Scientist: The target is a bacterial protein of the polyketide cyclase / dehydrase and lipid transport family, with this sequence: MNVVQPTRVSRTYNQRLAGPPDAVFPLLCPVREADWIEGWAPLLVISNSGVAEPDCVFVTSAKPTDAVWYITRHEPQSGFVEMIRITPGITACRLTIQVSAVADGSVAAVTYCHTSLGPEGDAFVASFTDEYYCKMMQDWESRINHYLLCGSMLRSSGE

The starting design is a 78-residue minibinder: MKRKLFRVYLKGEDPFGILFAVIDSEDEVELSKEEVINLLKEKGVEFENEEGVEVEEISKGELPEEVFDNLEPVVELD

The two are predicted to dock like this:
């Protein structure tokens, strides 16, 4: 048994979203994300309802190995979702999203907590900077807001 | 040995589905995005949409030395 101190990073970004929680929360789903994230195509989604739900499992294509996601909490009434993402031998991740109403729409507090499982995970955690996370979260924010306002997917300018 | 490290990912897929392309060589090399992708393909990495692949070099000074040095090479040149 090898017990070690964690190599870990946790970052939160508060997104400003152009819709009420009831419009936003359903979009935070491995099936629905195909409607607003260009190129999003999970390999597998295991769900009784066909959408995000407690105990939903989905698999995303990643290199060098696919990632397995487990939805541990899915609470539409309060606008909260929690899921675990495992990339075997690389990282274990806890993602939480809390959607809250504000006067002009919603705020989504998005928190990723990545724990390294080995050398590649160490590099991932070390490279997961505030700047990198903010840029990624701003891209996500632009895509979901485009969908909320226009009803269509934001696409790369070059076809 | 000289080491080049690249962050490789596909936009729109898993936002953290990131491959670190660790390329070791005897001599200093300059590698384009296309050359990195081609080297990875030669090692069996499959890309469904190469147009959507992003490649970003991570310089040695951006990571702790131990972290950078402990990575296993994906590609060894020469």
């Amino acid at each position: 048994m090898n017990v070690v101190q964690p190599t870990r990073v946790s970052r939160t970004y508060n997104q400003r979203l152009a819709g009420p929680p009831d419009a936003v929360f359903p979009l935070l789903c491995p099936v629905r994300e195909a409607d607003w994230i260009e190129g999003w195509a999970p390999l597998l989604v295991i769900s009784n309802s066909g959408v995000a739900e407690p105990d939903c499992v989905f698999v995303t294509s990643a290199k060098p190995t696919d990632a397995v996601w487990y939805i541990t909490r899915h609470e539409p009434q309060s606008g909260f979702v929690e899921m675990i993402r495992i990339t075997p031998g690389i990282t274990a991740c806890r993602l939480t999203i809390q959607v809250s109403a504000v006067a002009d729409g919603s705020v989504a507090a998005v928190t990723y907590c990545h724990t390294s499982l080995g050398p590649e995970g160490d590099a991932f955690v070390a490279s997961f900077t505030d700047e990198y996370y903010c840029k990624m979260m701003q891209d996500w924010e632009s895509r979901i807001n485009h969908y909320l306002l226009c009803g269509s997917m934001l696409r790369s300018s070059g076809e | 040995m000289k080491r080049k490290l690249f962050r490789v990912y596909l936009k729109g897929e898993d936002p953290f589905g990131i491959l670190f392309a660790v390329i070791d060589s005897e001599d200093e090399v300059e590698l384009s995005k296309e050359e990195v992708i081609n080297l990875l393909k030669e090692k069996g990495v499959e890309f469904e949409n190469e147009e959507g692949v992003e490649v970003e070099e991570i310089s040695k000074g951006e990571l702790p030395e131990e972290v950078f040095d402990n990575l296993e090479p994906v590609v060894e040149l020469d």

How does it sit on the target?

Colleague: All the structures here, and every verdict on whether binding rises, falls or holds, are computed rather than measured. A binder loop places Asp14 against target Thr60, Trp69 and Arg85, and Phe16 among target Tyr112, His114, Phe124, Phe128 and Met136. Alongside, binder Ile18, Phe20, Leu63, Val67 and Leu71 cover the target helix around Ala123.

Scientist: The first step changes binder leucine 63 to lysine, in a loop. What happens?

Colleague: It is a large predicted loss. Leucine rests against target Ala126 and Ser127, while the lysine variant cannot be placed reliably. A charged side chain probably suits this small helical patch poorly.

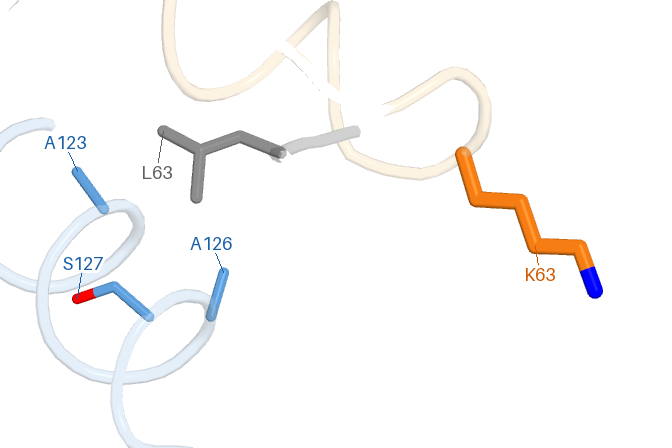
Leucine 63 to lysine, overlaid on the earlier pose near target Ala123, Ala126 and Ser127, with the old side chain gray, the new one orange and target residues blue. Each close-up shows one of several predicted models, with close polar atoms joined by dashes; only those that persist from model to model count as bonds in the text.

Scientist: What about proline 15 to phenylalanine in the binder's loop, with leucine 19 to arginine in its second strand?

Colleague: The pair is expected to hurt. The new ring trades target Met136 for Ile37 and Trp140, and the arginine leans on target Lys63. Binder Gly12 loses its backbone hydrogen bond to target Trp40, suggesting a disturbed loop, though either replacement could be responsible.

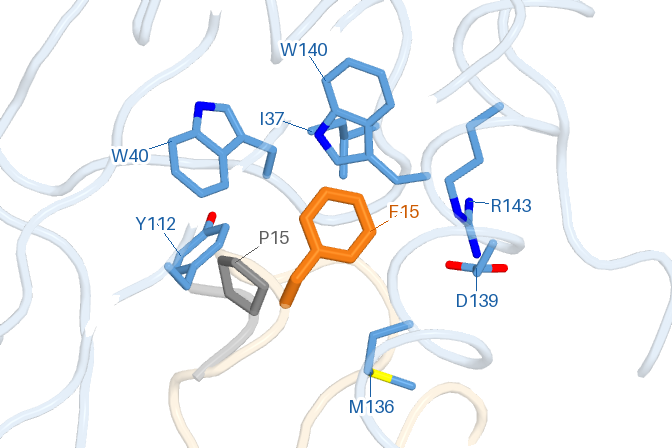
Proline 15 to phenylalanine, with target residues including Ile37, Met136 and Trp140.

Scientist: And glycine 17 to proline, in that same loop?

Colleague: The modelled interface deteriorates. Glycine only grazes target Ala62 and Arg85. Proline reaches target Phe124, but the binder shifts, losing hydrogen bonds to target Trp40 and Thr60. The loop may need a backbone shape that proline's ring forbids.

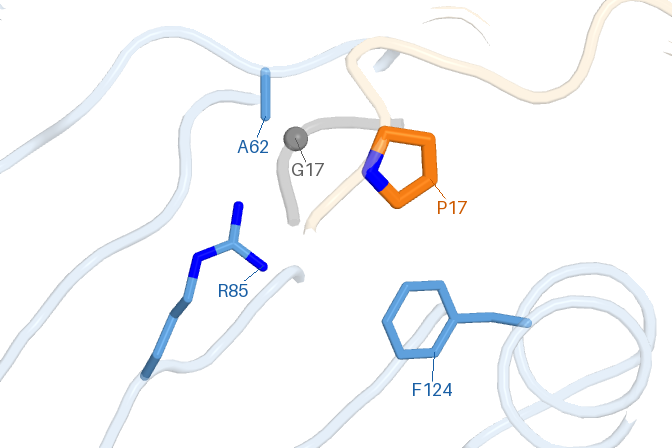
Glycine 17 to proline, beside target Ala62, Arg85 and Phe124.

Scientist: How does the binder fare with phenylalanine 16 to methionine and leucine 71 to histidine?

Colleague: It is a far poorer predicted binder. The pair removes a ring from the target's aromatic pocket and puts a more polar group where leucine meets target Glu120 and Ala123. No dependable arrangement emerges to show which matters more.

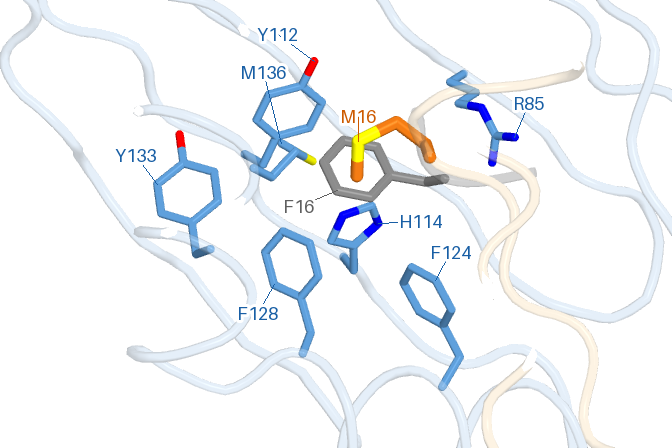
Phenylalanine 16 to methionine, with target residues including Tyr112, Phe124 and Met136.

Scientist: What about glutamate 13 to aspartate with phenylalanine 16 to leucine?

Colleague: That is a predicted gain, and both replacements carry forward into the best design so far. Where glutamate only brushed the target, the shorter Asp13 hydrogen-bonds to target Ser61 and lies against Ala62. Binder Leu16 keeps most of the pocket contacts, giving up target Phe128 and a backbone hydrogen bond to Arg85. Binder Asp14 gains a backbone bond to target Ser61, although binder Arg7 and Gly12 lose hydrogen bonds. The loop seems to seat better, but neither replacement can take the credit alone.

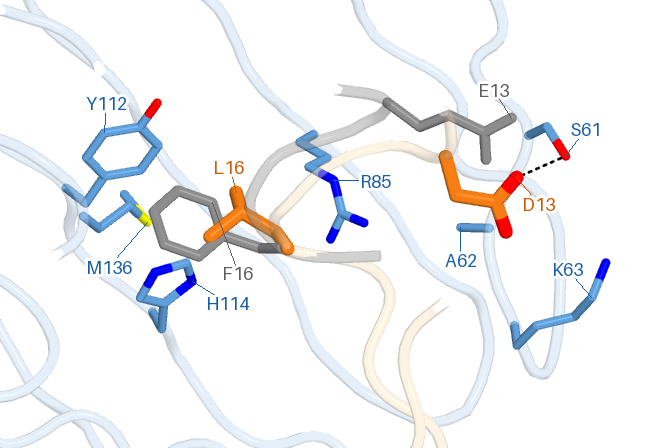
Phenylalanine 16 to leucine and glutamate 13 to aspartate, near target Ser61, Ala62, Arg85 and Tyr112.

Scientist: From there, what does aspartate 14 to histidine with leucine 19 to valine do?

Colleague: The modelled interface deteriorates sharply. Aspartate forms a salt bridge with target Arg85 and hydrogen bonds with Thr60, Ser61 and Trp69. Histidine instead touches target Trp40 and Trp69 and hydrogen-bonds to Tyr112, while valine meets target Lys63 and the binder moves. Losing the negative charge beside the arginine is a plausible cause.

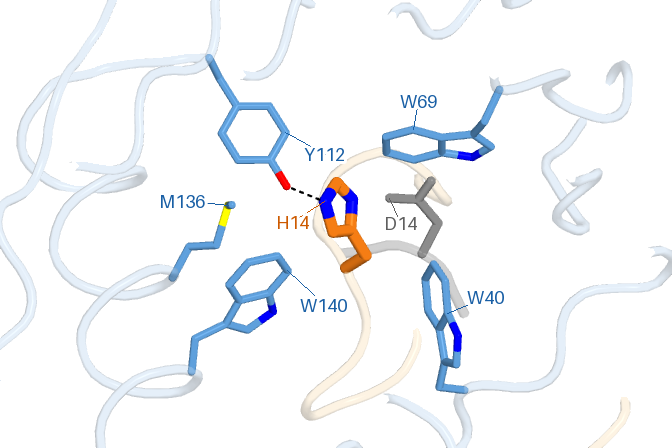
Aspartate 14 to histidine, with the old binder overlaid on the new pose near target Trp40, Trp69 and Tyr112.

Scientist: And lysine 11 to arginine with aspartate 14 to glycine?

Colleague: This is expected to hurt greatly. Binder Arg11 reaches target Glu38, where lysine only skimmed Ser156. Glycine, however, has no side chain to pair with target Arg85, and the binder shifts again. Both steps that remove the aspartate point to its importance, though neither isolates it.

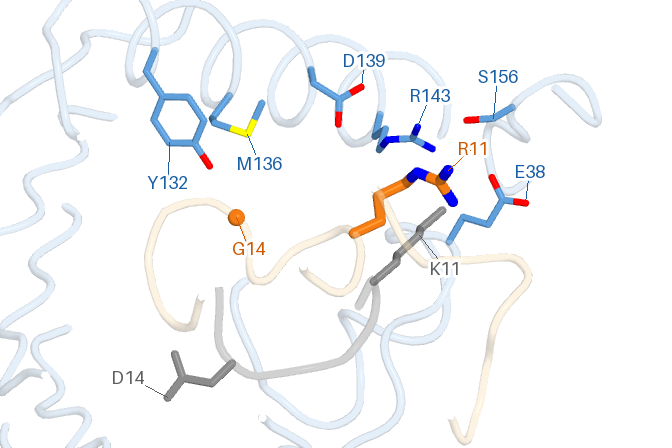
Aspartate 14 to glycine and lysine 11 to arginine, with the old binder overlaid on the new pose near target Glu38, Tyr132 and Met136.

Scientist: Suppose the step is aspartate 13 to glutamate with glycine 17 to alanine?

Colleague: The result is a poorer predicted binder. The longer acid leaves target Ser61 for Gly39, and alanine's methyl group meets target Ala62. Backbone hydrogen bonds to target Ser61 and Lys63 disappear, so added bulk at either position may pry the two loops apart.

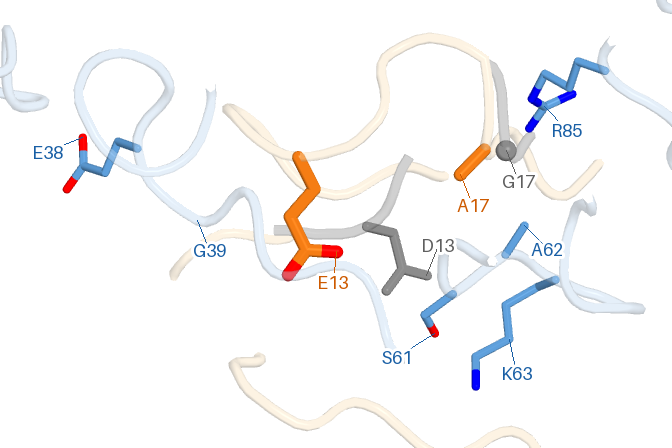
Aspartate 13 to glutamate and glycine 17 to alanine, near target Gly39, Ser61, Ala62 and Lys63.

Scientist: What about glycine 17 to tyrosine by itself?

Colleague: The predicted loss is large. The ring finds target Phe124, but the binder is displaced and its Asp13 and Asp14 lose hydrogen bonds to target Ser61 and Thr60. Together with proline and alanine, this suggests that the position needs glycine's smallness or backbone freedom.

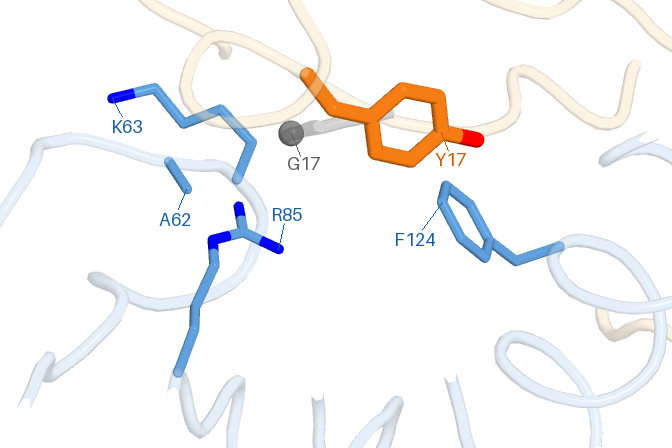
Glycine 17 to tyrosine, beside target Ala62, Lys63, Arg85 and Phe124.

Scientist: And glutamate 46 to glutamine, in another binder loop?

Colleague: Predicted binding is essentially unchanged, and glutamate stays. Both residues hydrogen-bond to target Lys63 through the backbone, which may explain why the charge matters little.

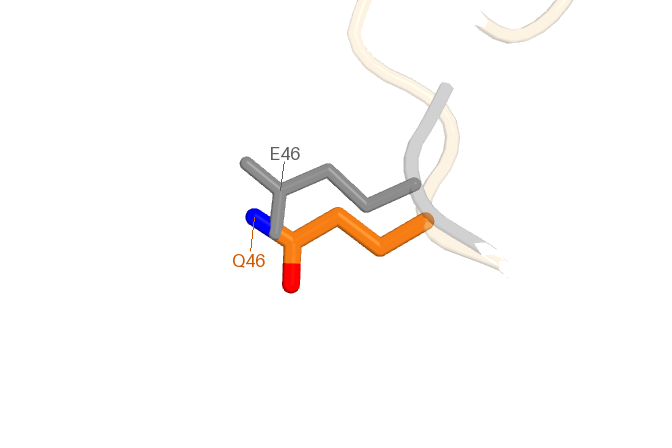
Glutamate 46 to glutamine, with no target residue near enough to draw.

Scientist: What comes of leucine 19 to isoleucine with leucine 71 to proline?

Colleague: They are expected to hurt badly. Binder Leu19 has only glancing contact beforehand, whereas Leu71 covers target Pro119, Glu120 and Ala123. Proline might remove that cover or distort the backbone, but the variant has no trustworthy placement, so the cause remains open.

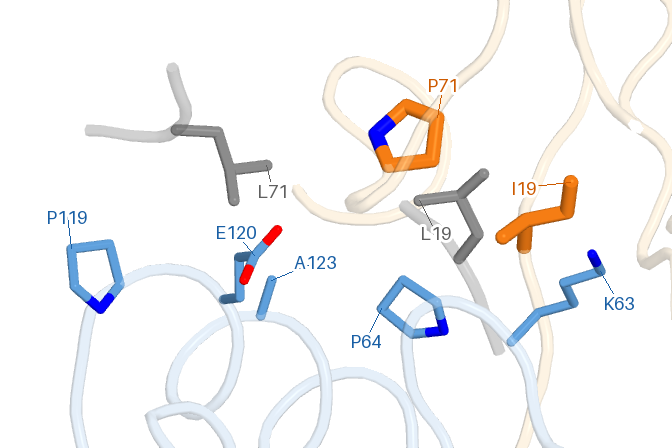
Leucine 19 to isoleucine and leucine 71 to proline, near target Lys63, Pro64, Pro119, Glu120 and Ala123.

Scientist: How about leucine 16 to tyrosine?

Colleague: It gives a much poorer predicted binder. Tyrosine occupies leucine's pocket and adds target Phe128 and a backbone hydrogen bond to Arg85, much like the original phenylalanine. Meanwhile, binder Asp13 and Asp14 lose their bonds to target Ser61. The larger ring may fill the pocket at the expense of the neighbouring loop residues, and its hydroxyl may be costly to bury.

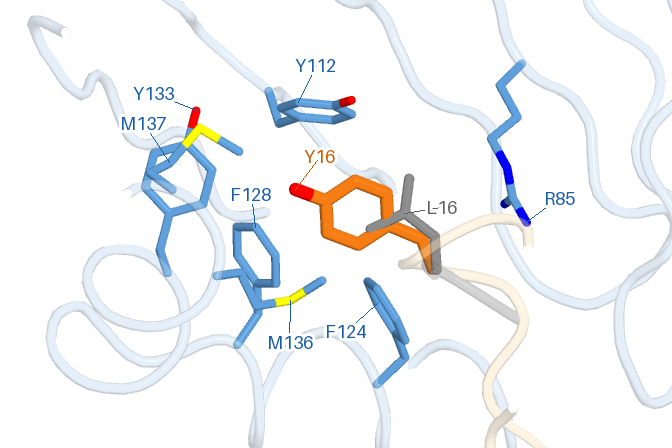
Leucine 16 to tyrosine, with target residues including Arg85, Tyr112, Phe124 and Phe128.

Scientist: And glycine 12 to tyrosine, earlier in that loop?

Colleague: The modelled interface improves, making this the best design so far. Glycine hardly reaches target Gly39, while tyrosine lies against both Glu38 and Gly39. Binder Asp13 gains a backbone hydrogen bond with target Gly39, and binder Leu10 settles against target Ala62 and Lys63. The broad ring and these new contacts apparently outweigh the lost side-chain hydrogen bonds to target Ser61 and Trp69 and the lost contact with His114.

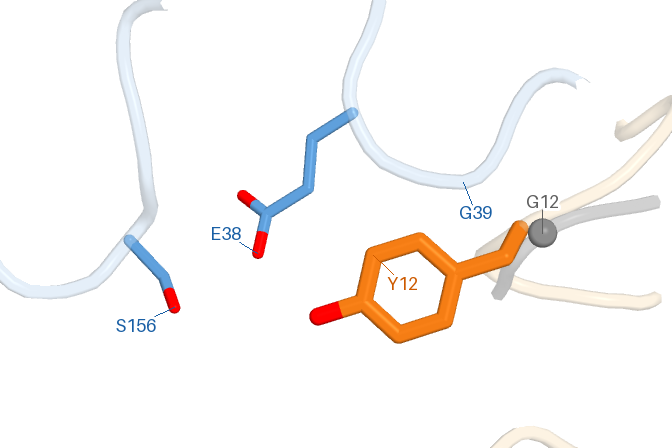
Glycine 12 to tyrosine, beside target Glu38, Gly39 and Ser156.

Scientist: With Tyr12 in the binder, what about leucine 16 to phenylalanine and proline 64 to glycine?

Colleague: That brings a large predicted loss. Phenylalanine picks up target His114 and Phe124 but leaves Met136, and the new contacts of binder Leu10 and Asp13 vanish. Glycine also gives up proline's contact with target Ala126. Pocket bulk, a looser loop at position 64, or both could be responsible.

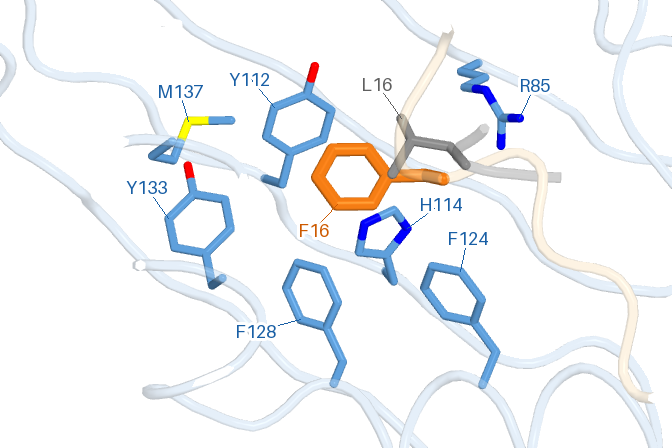
Leucine 16 to phenylalanine, with target residues including Arg85, Tyr112, His114 and Phe124.

Scientist: What does binder proline 64 to leucine do alone?

Colleague: It is expected to hurt severely. Proline sits against target Ala126, and with leucine the binder's position becomes uncertain. Since glycine also appears in a poorer variant, proline's rigidity may be what shapes this loop for the target helix.

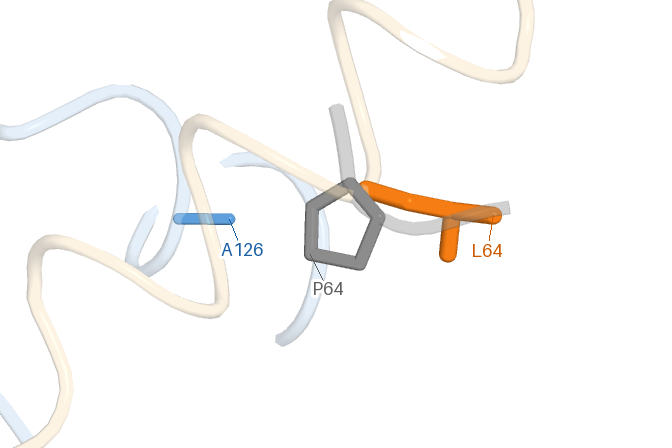
Proline 64 to leucine, overlaid on the earlier pose beside target Ala126.

Scientist: And leucine 19 to phenylalanine with phenylalanine 20 to leucine, in the second strand?

Colleague: The modelled interface deteriorates markedly. Binder Phe19 adds target Lys63 to the existing contact with target Pro64, and Leu20 still meets target Ala123 and Phe124, so the local contacts don't explain it. Farther off, binder Leu10 disengages and Asp13 loses its bond to target Gly39, hinting at an indirect effect.

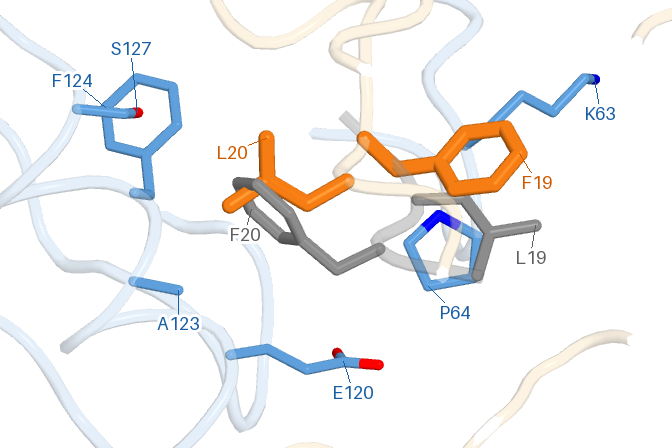
Phenylalanine 20 to leucine and leucine 19 to phenylalanine, near target Lys63, Pro64, Ala123 and Phe124.

Scientist: What about tyrosine 12 to glutamate?

Colleague: It is a predicted loss. Glutamate abandons target Glu38 and Gly39 and only skims Ser61, and binder Asp13 loses its backbone bond to target Gly39. The missing ring may be enough to explain this, though repulsion from target Glu38 could contribute.

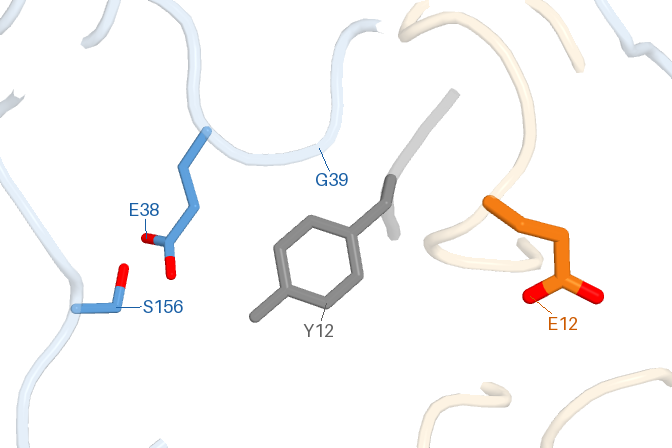
Tyrosine 12 to glutamate, beside target Glu38, Gly39 and Ser156.

Scientist: And tyrosine 12 to glycine with aspartate 27 to glutamate?

Colleague: This pair is expected to hurt. Binder position 27 lies in a loop with no lasting target contact either way. Glycine gives up the packing against target Glu38 and Gly39, and the contacts gained by binder Leu10 and Asp13 go too. That mirrors the earlier step at position 12, so losing tyrosine is the likely cause.

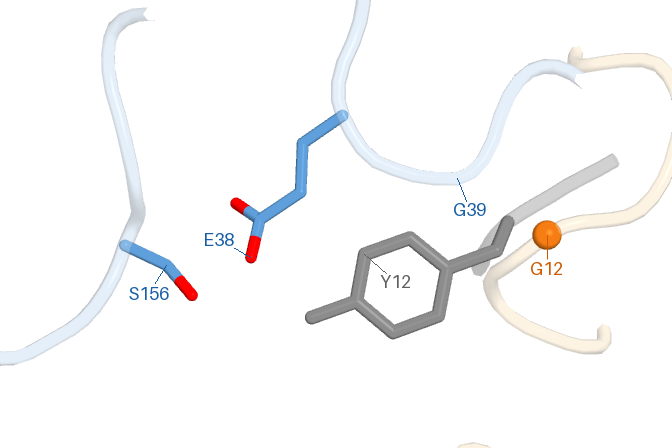
Tyrosine 12 to glycine, beside target Glu38, Gly39 and Ser156.

Scientist: Which design is best overall?

Colleague: The one combining glycine 12 to tyrosine, glutamate 13 to aspartate and phenylalanine 16 to leucine. It is a far better predicted binder than the start, with a confidently modelled interface: MKRKLFRVYLKYDDPLGILFAVIDSEDEVELSKEEVINLLKEKGVEFENEEGVEVEEISKGELPEEVFDNLEPVVELD

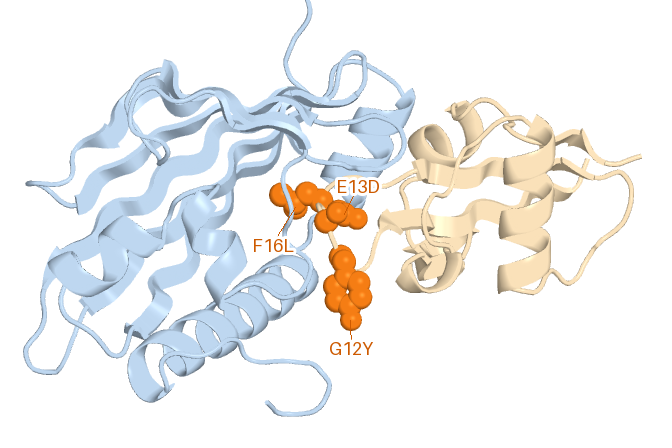
The whole final complex, with the target pale blue, the binder pale orange and side chains that differ from the start as orange spheres.

Scientist: So what does this target want from a binder?

Colleague: The predictions favor a closely fitted binder loop. It has tyrosine at 12 against target Glu38 and Gly39, a short acid at 13 beside target Ser61, and aspartate at 14 paired with target Arg85. Leucine at 16 meets target Tyr112 and Met136, and glycine follows at 17. The preferences at 13 and 14 rest on paired replacements, so they are less certain.

Along the target helix, the predictions favor keeping the nonpolar cover of binder Ile18, Phe20, Leu63, Pro64, Val67 and Leu71, though not every one is tested separately. They argue against lysine at binder position 63, replacing proline at 64, glutamate or glycine at 12, tyrosine at 16 and added bulk at 17. A larger side chain that gains local contacts can still lower predicted binding, particularly when the binder loses its hydrogen bonds around target Gly39, Thr60 and Ser61.